Q: Which residue stands out at this site on the target, a PadR family transcriptional regulator from Alteromonadales?

The target sequence is: MANKKSYLGEFEHLVLLSVMHLGEDAYGVTVRRHLKNTIDRDVSIGALYSTVERLEKKGLITSKKGEAKAERGGKAKRYFKLTSDGITNLKYTKDKLELMWEKLPDFFSMGAC

The binder, a nanobody, starts as: DVQLVESGGGLVQAGGSLRLSCAASGFTSSDAGQYWGRQAPGKGREWVSDIFEFTGRKYYASSVKGRFTISRDNAKNTLYLQMNNLKPEDTALYYCVKEIAIDDFTVIQVWGQGTQVTVSS

This is the structural model for those sequences.
Amino acid sequence: MANKKSYLGEFEHLVLLSVMHLGEDAYGVTVRRHLKNTIDRDVSIGALYSTVERLEKKGLITSKKGEAKAERGGKAKRYFKLTSDGITNLKYTKDKLELMWEKLPDFFSMGAC
Amino acid sequence: DVQLVESGGGLVQAGGSLRLSCAASGFTSSDAGQYWGRQAPGKGREWVSDIFEFTGRKYYASSVKGRFTISRDNAKNTLYLQMNNLKPEDTALYYCVKEIAIDDFTVIQVWGQGTQVTVSS
């Protein structure tokens, strides 16, 4: 099912943003560290794994085992990358959230006057 | 076997500056990434700043953003934290952590002993 312009769930949105931020660094460990460090979001291994599985099933993310150090006894890591559909859904959700923020009453600034 | 040794702590007046160092021995500093944490008296551990391996992107806790700068010298296998405009609430034991990923989800953390920073008003 090609649901290119549907909303992302809140955590799906954060995971895609984290993967985009991390670029070549993006895998399970680094995504968890990035979310914890940047927005203080504690993410269990299970929650991240199930969310990545859903995103991959939806075609919004792909994963690939990296080849760095695997041949020397280090373990290859499963790195994540956004698909074109993933980028499309990320932009769609962002744009709609921005519309909701842009039209708020100016009462947020009343204390400054 | 990786060891981390912090240095550069001390007593400083509010508004002052310190530069912390974390020297790693026994292996490469670029393998899994490193970060600074701190623990104030009677409080839990707090993450301070992070630098990622491939992109080199830097991240900061909101309490230190704009005042602290993380950097790395790969030739010296050393992580730095430049701390400017220090405040009494920055008083803590500062430690570096090296994360070694053993699979996609699991890390082994190597911790330094820490270096004490005390900021007097």

A: A helical arginine, target R33. Binder D50 and E99 form salt bridges with it, Y35 and F52 lie against it, and the A32 backbone hydrogen-bonds to it. Numbering is sequential along each chain, not by an antibody scheme. All structures and outcomes here are computed predictions, not assay measurements.

Q: True or false: F to I at position 54 of the binder would favor binding.

A: True, as predicted. This CDR2 residue keeps its contacts with target E24 and D25, including a backbone hydrogen bond, and adds Y79, so the branched side chain may fit better. Binder Y59 also gains a hydrogen bond to the target H21 backbone. This variant becomes the reference, the best design so far and the base for further substitutions.

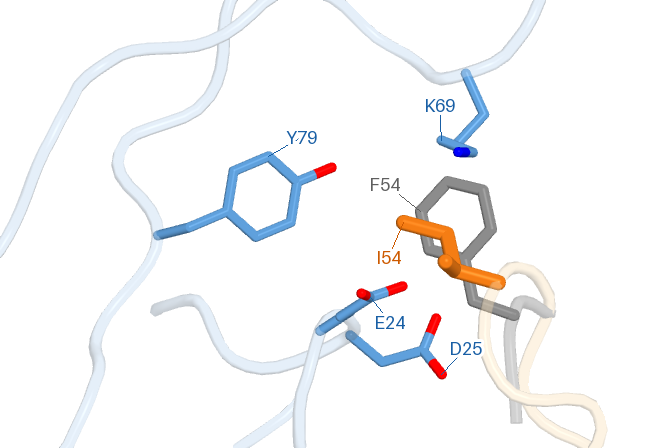
F to I at position 54, old side chain gray and new orange, with target E24, D25, K69 and Y79 in blue. In every panel, a dashed line is a polar contact in that particular model; the description keeps to bonds found in a majority of the models.

Q: Could D to K at position 104 boost affinity?

A: No, predicted binding falls sharply. In CDR3, D104 pairs its backbone with those of target G28 and V29 and hydrogen-bonds to the R78 backbone. The lysine variant has no reliable placement, perhaps because target K65, K77 and R78 repel it.

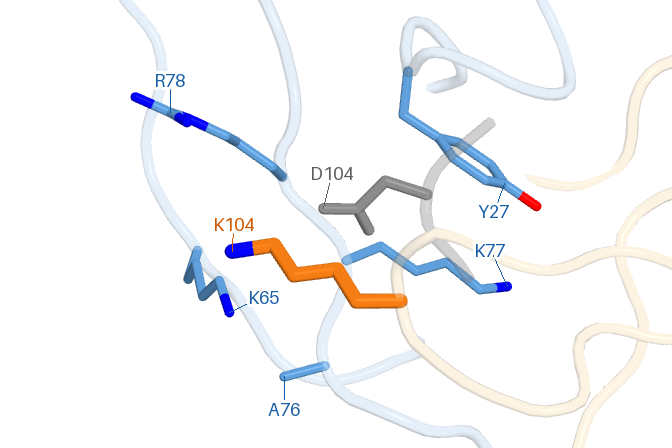
D to K at position 104, overlaid on the reference pose, with target K65, K77 and R78.

Q: What happens to binding with F to Y at position 52?

A: It is expected to stay put, so the reference stands. Either CDR2 ring rests on target L22, D25, T30 and R33. Tyrosine adds a hydrogen bond to R33 while binder A32 loses its own, possibly an even trade.

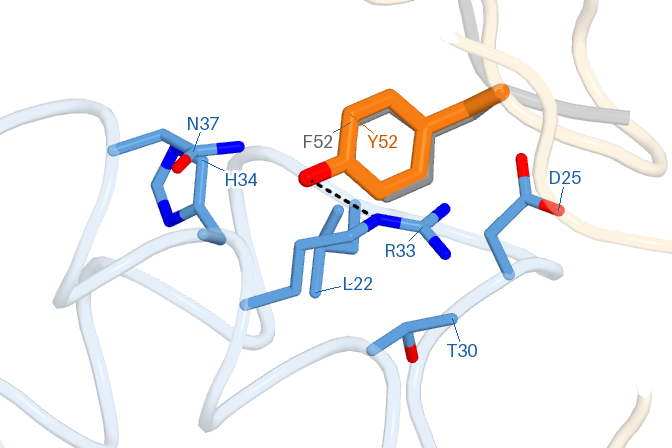
F to Y at position 52, with target L22, D25, T30 and R33.

Q: True or false: R to F at position 57 would improve on the reference.

A: False; it is predicted to weaken binding. R57 in CDR2 hydrogen-bonds to the backbone of target M20 and H21. A phenyl ring cannot donate such bonds and finds no lasting contact.

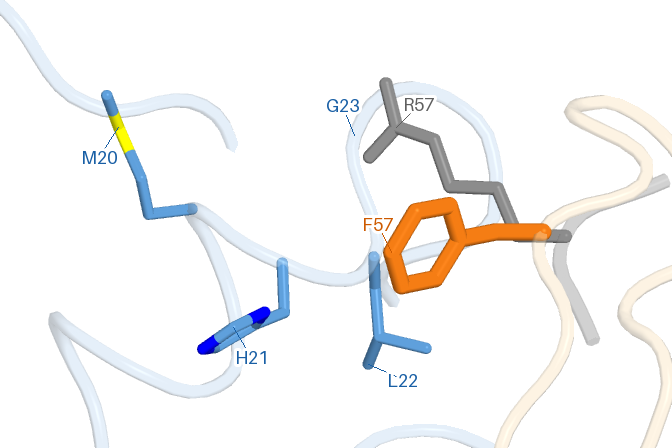
R to F at position 57, with target M20, H21 and L22.

Q: Could I to R at position 54 strengthen binding?

A: No, modelled binding drops. Arginine still meets target Y79 and bonds to the E24 backbone, but gives up isoleucine's packing on E24 and D25 and the backbone bond to D25, which seem to be worth more.

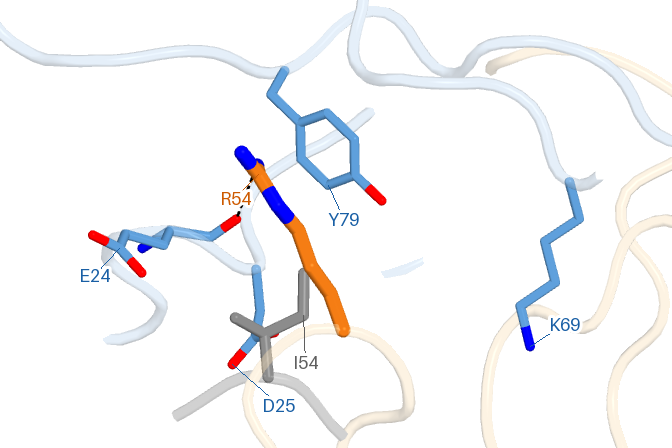
I to R at position 54, with target E24, D25 and Y79.

Q: What happens with D to E at position 104 plus T to Y at position 106?

A: Predicted binding goes down. Binder residue 106 touches target I45 either way, while E104 loses the hydrogen bonds to target G28, V29 and R78. Glutamate may be too long, though neither substitution is isolated.

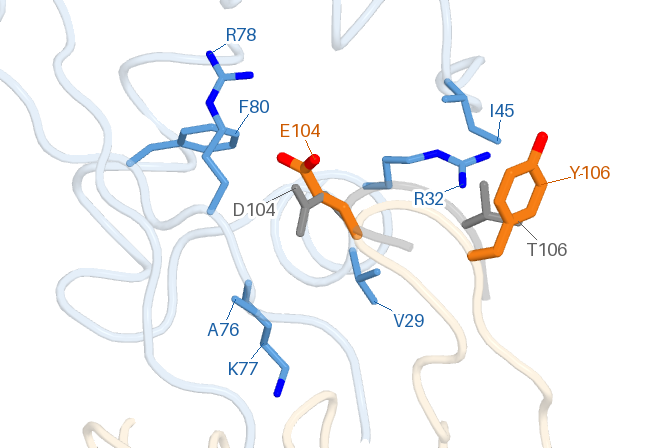
D to E at position 104 and T to Y at position 106, with target V29, I45 and R78.

Q: True or false: D to R at position 104 would favor binding.

A: False; the prediction is far worse, with no dependable bound arrangement. As with lysine, a long cation probably suits this basic patch poorly.

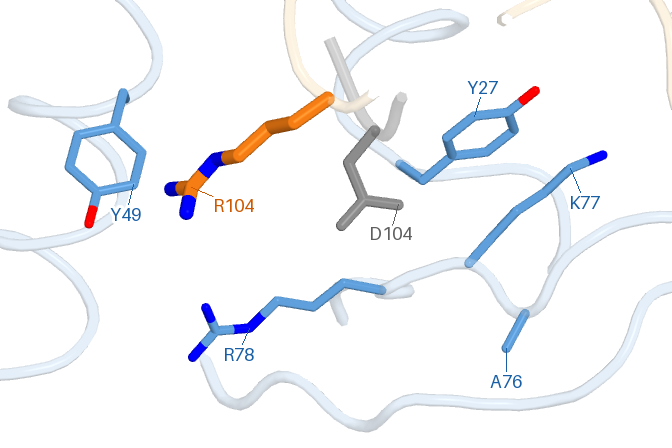
D to R at position 104, overlaid on the reference pose, with target Y27, K77 and R78.

Q: Could F to V at position 52 with F to L at position 105 raise affinity?

A: No, predicted affinity drops steeply. Binder F52 covers target L22, D25, T30 and R33, and F105 in CDR3 nestles against target G28, I45, L48 and Y49. With both rings replaced, no convincing pose emerges. Smaller side chains may underfill these surfaces, but either change could be responsible.

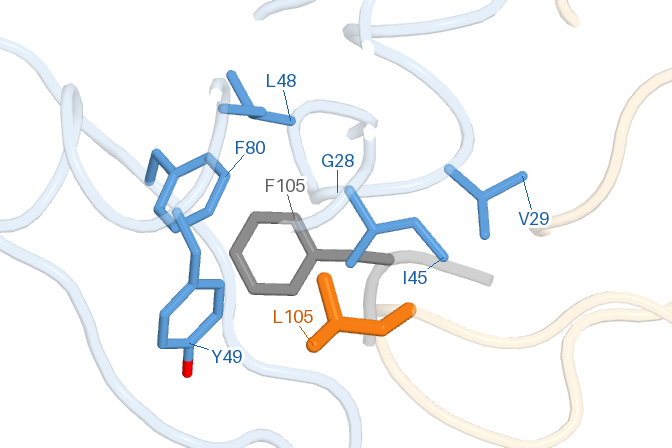
F to L at position 105, with target G28, I45, L48 and Y49.

Q: How does binding respond to S to D at position 30 plus F to Y at position 52?

A: It is predicted to rise, and both enter the reference. In CDR1, S30 has no stable partner, whereas D30 forms a salt bridge with target K77. Binder Y52 keeps the ring's packing and bonds to the target H34 backbone, and binder D104 gains a salt bridge with target K65. Since tyrosine alone is neutral, D30 plausibly drives the gain, alone or with Y52.

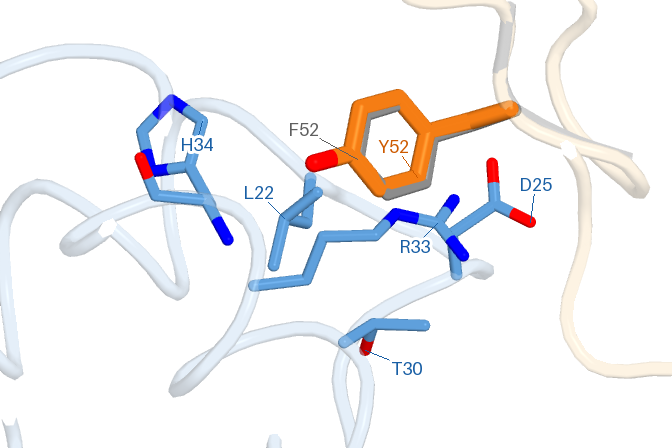
F to Y at position 52, with target L22, T30, R33 and H34.

Q: True or false: D to I at position 104 would help binding.

A: False; a large loss is predicted. Isoleucine reaches target Y49 but forfeits the K65 salt bridge and the bonds to G28, V29 and R78. Binder Y35, W47 and F105 also lose contacts. Hydrophobic packing apparently cannot replace that polar anchor.

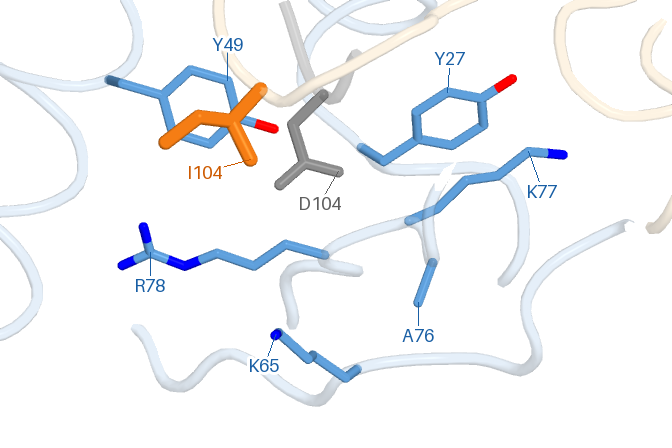
D to I at position 104, with target Y49, K65 and R78.

Q: Could A to W at position 32 tighten binding?

A: No, it is expected to loosen it. This CDR1 position loses its backbone bond to target R33, and tryptophan finds no consistent partner. Binder D31 gains a salt bridge with target R72, but binder D104 loses its bonds to target G28 and K65, suggesting that the bulk shifts the nanobody.

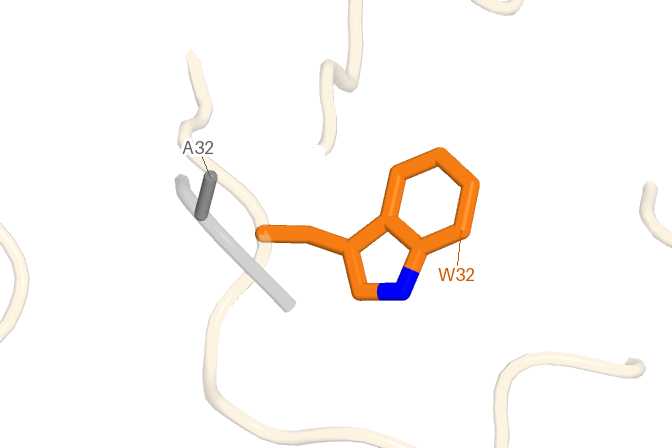
A to W at position 32, with the reference binder overlaid on the new pose and no target residue near enough to draw.

Q: What happens with V to G at position 107?

A: Computed binding goes up, making this the reference. Glycine only grazes target V29, where valine rests against it. However, binder E99 and A101 now meet V29, and A101 also meets target Y27. Removing the side chain may let CDR3 settle closer.

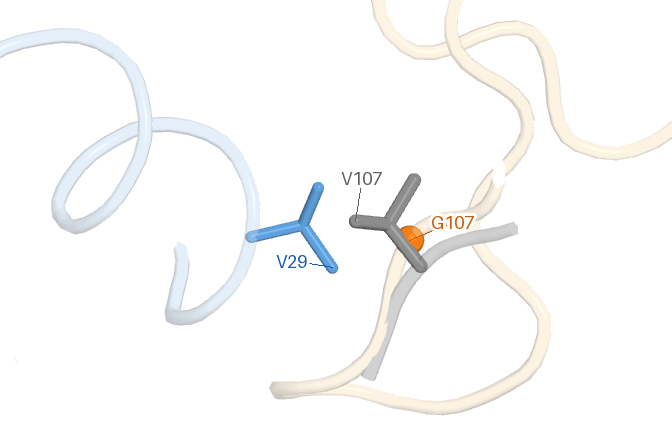
V to G at position 107, with target V29.

Q: True or false: Y to F at position 35 with R to Y at position 57 would favor binding.

A: False; predicted binding is about the same, and neither is kept. Both rings at binder position 35 lie on target R33. Y57 merely brushes target H21 and L22, losing arginine's hydrogen bonds. The contacts do not explain why no cost appears.

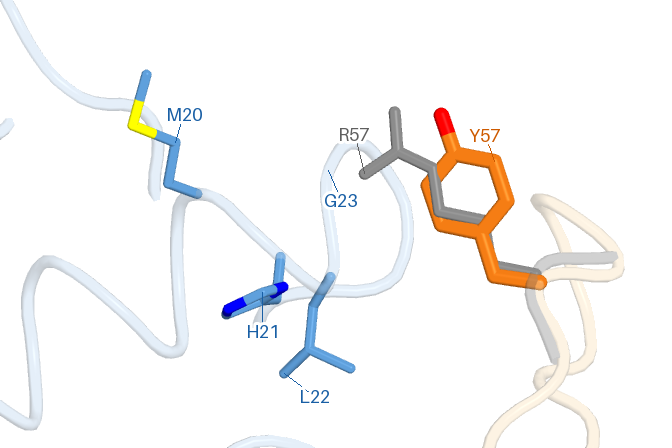
R to Y at position 57, with target M20, H21 and L22.

Q: Could D to K at position 104 boost affinity in the current reference?

A: No, predicted affinity falls. Lysine only skims target G28, V29 and R78, without aspartate's hydrogen bonds or its bridge to K65. The bridge from binder D30 to target K77 also goes, again consistent with a charge mismatch.

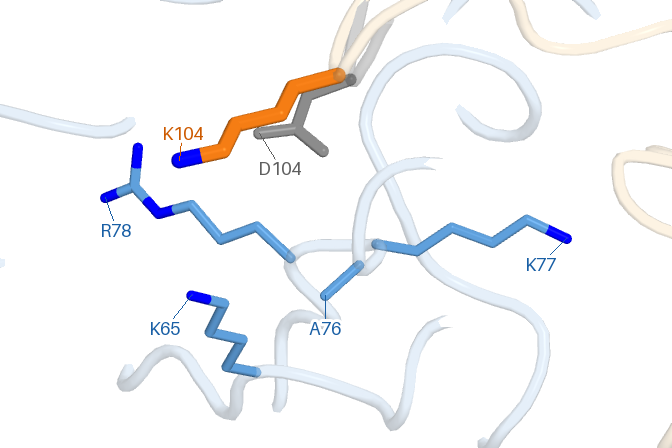
D to K at position 104, with target K65, K77 and R78.

Q: What does E to S at position 53 do to binding?

A: Modelled binding stays level, and E53 remains. Serine preserves this CDR2 position's backbone bond to target D25 but loses a salt bridge with target K69, which therefore seems dispensable.

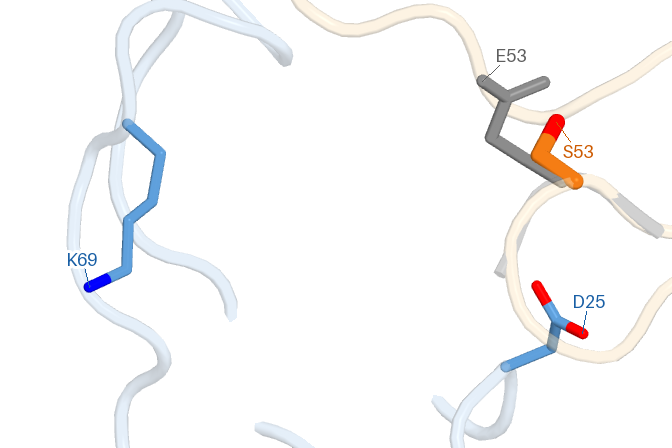
E to S at position 53, with target D25 and K69.

Q: True or false: D to G at position 50 with Y to W at position 52 would favor binding.

A: True, by prediction, and both are kept. Glycine gives up the salt bridge with target R33 and the hydrogen bond to N37, while tryptophan extends the ring's packing to target H34. Binder Y59 trades its bond to target H21 for one to N37 and contact with H34, and binder A32 loses its bond to R33. Glycine may make room for the larger ring, but their effects cannot be separated.

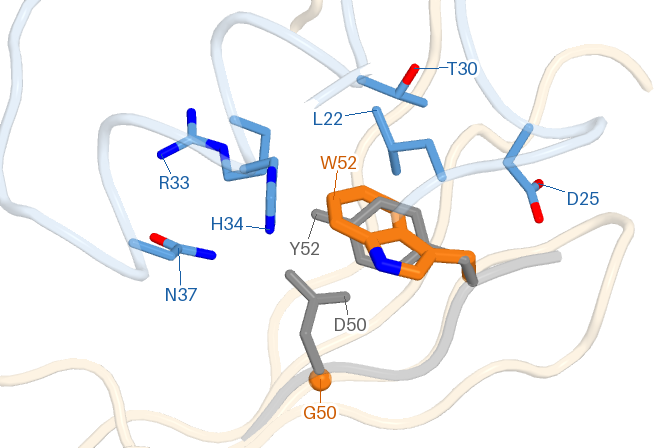
D to G at position 50 and Y to W at position 52, with target L22, R33, H34 and N37.

Q: Which design ranks highest overall?

A: The one combining D30, G50, W52, I54 and G107. It is predicted to bind far better than the start, with a confidently modelled interface.

Its sequence is: DVQLVESGGGLVQAGGSLRLSCAASGFTSDDAGQYWGRQAPGKGREWVSGIWEITGRKYYASSVKGRFTISRDNAKNTLYLQMNNLKPEDTALYYCVKEIAIDDFTGIQVWGQGTQVTVSS

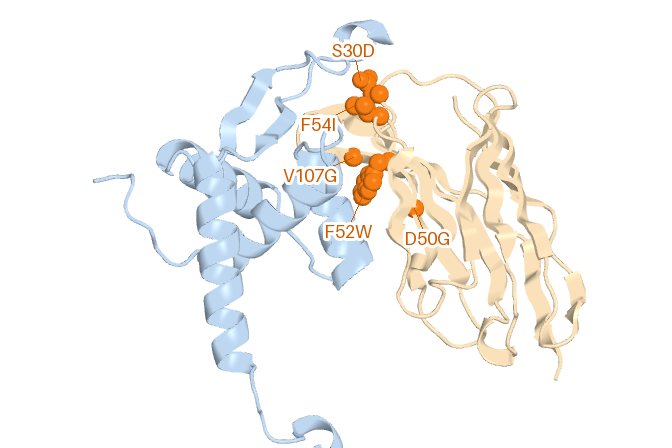
The whole final complex, target pale blue and binder pale orange, with side chains that differ from the start as orange spheres.

Q: What does this target want from a binder?

A: The predictions favor acidic side chains facing its basic patch: a short aspartate at binder position 104, beside target K65 and R78, and probably another at 30 for target K77. They favor an aromatic ring at 52 over target T30 and R33, best as tryptophan paired with glycine at 50, while binder Y35 and E99 also hold R33. The best design keeps F105 against target I45, L48 and Y49. Isoleucine suits binder position 54, glycine suits 107, and arginine at 57 supplies hydrogen bonds, although tyrosine there is tolerated alongside F35.

The predictions disfavor lysine, arginine or isoleucine at 104, glutamate there combined with Y106, arginine at 54, phenylalanine at 57, tryptophan at 32, and replacing the rings at 52 and 105 together with smaller side chains.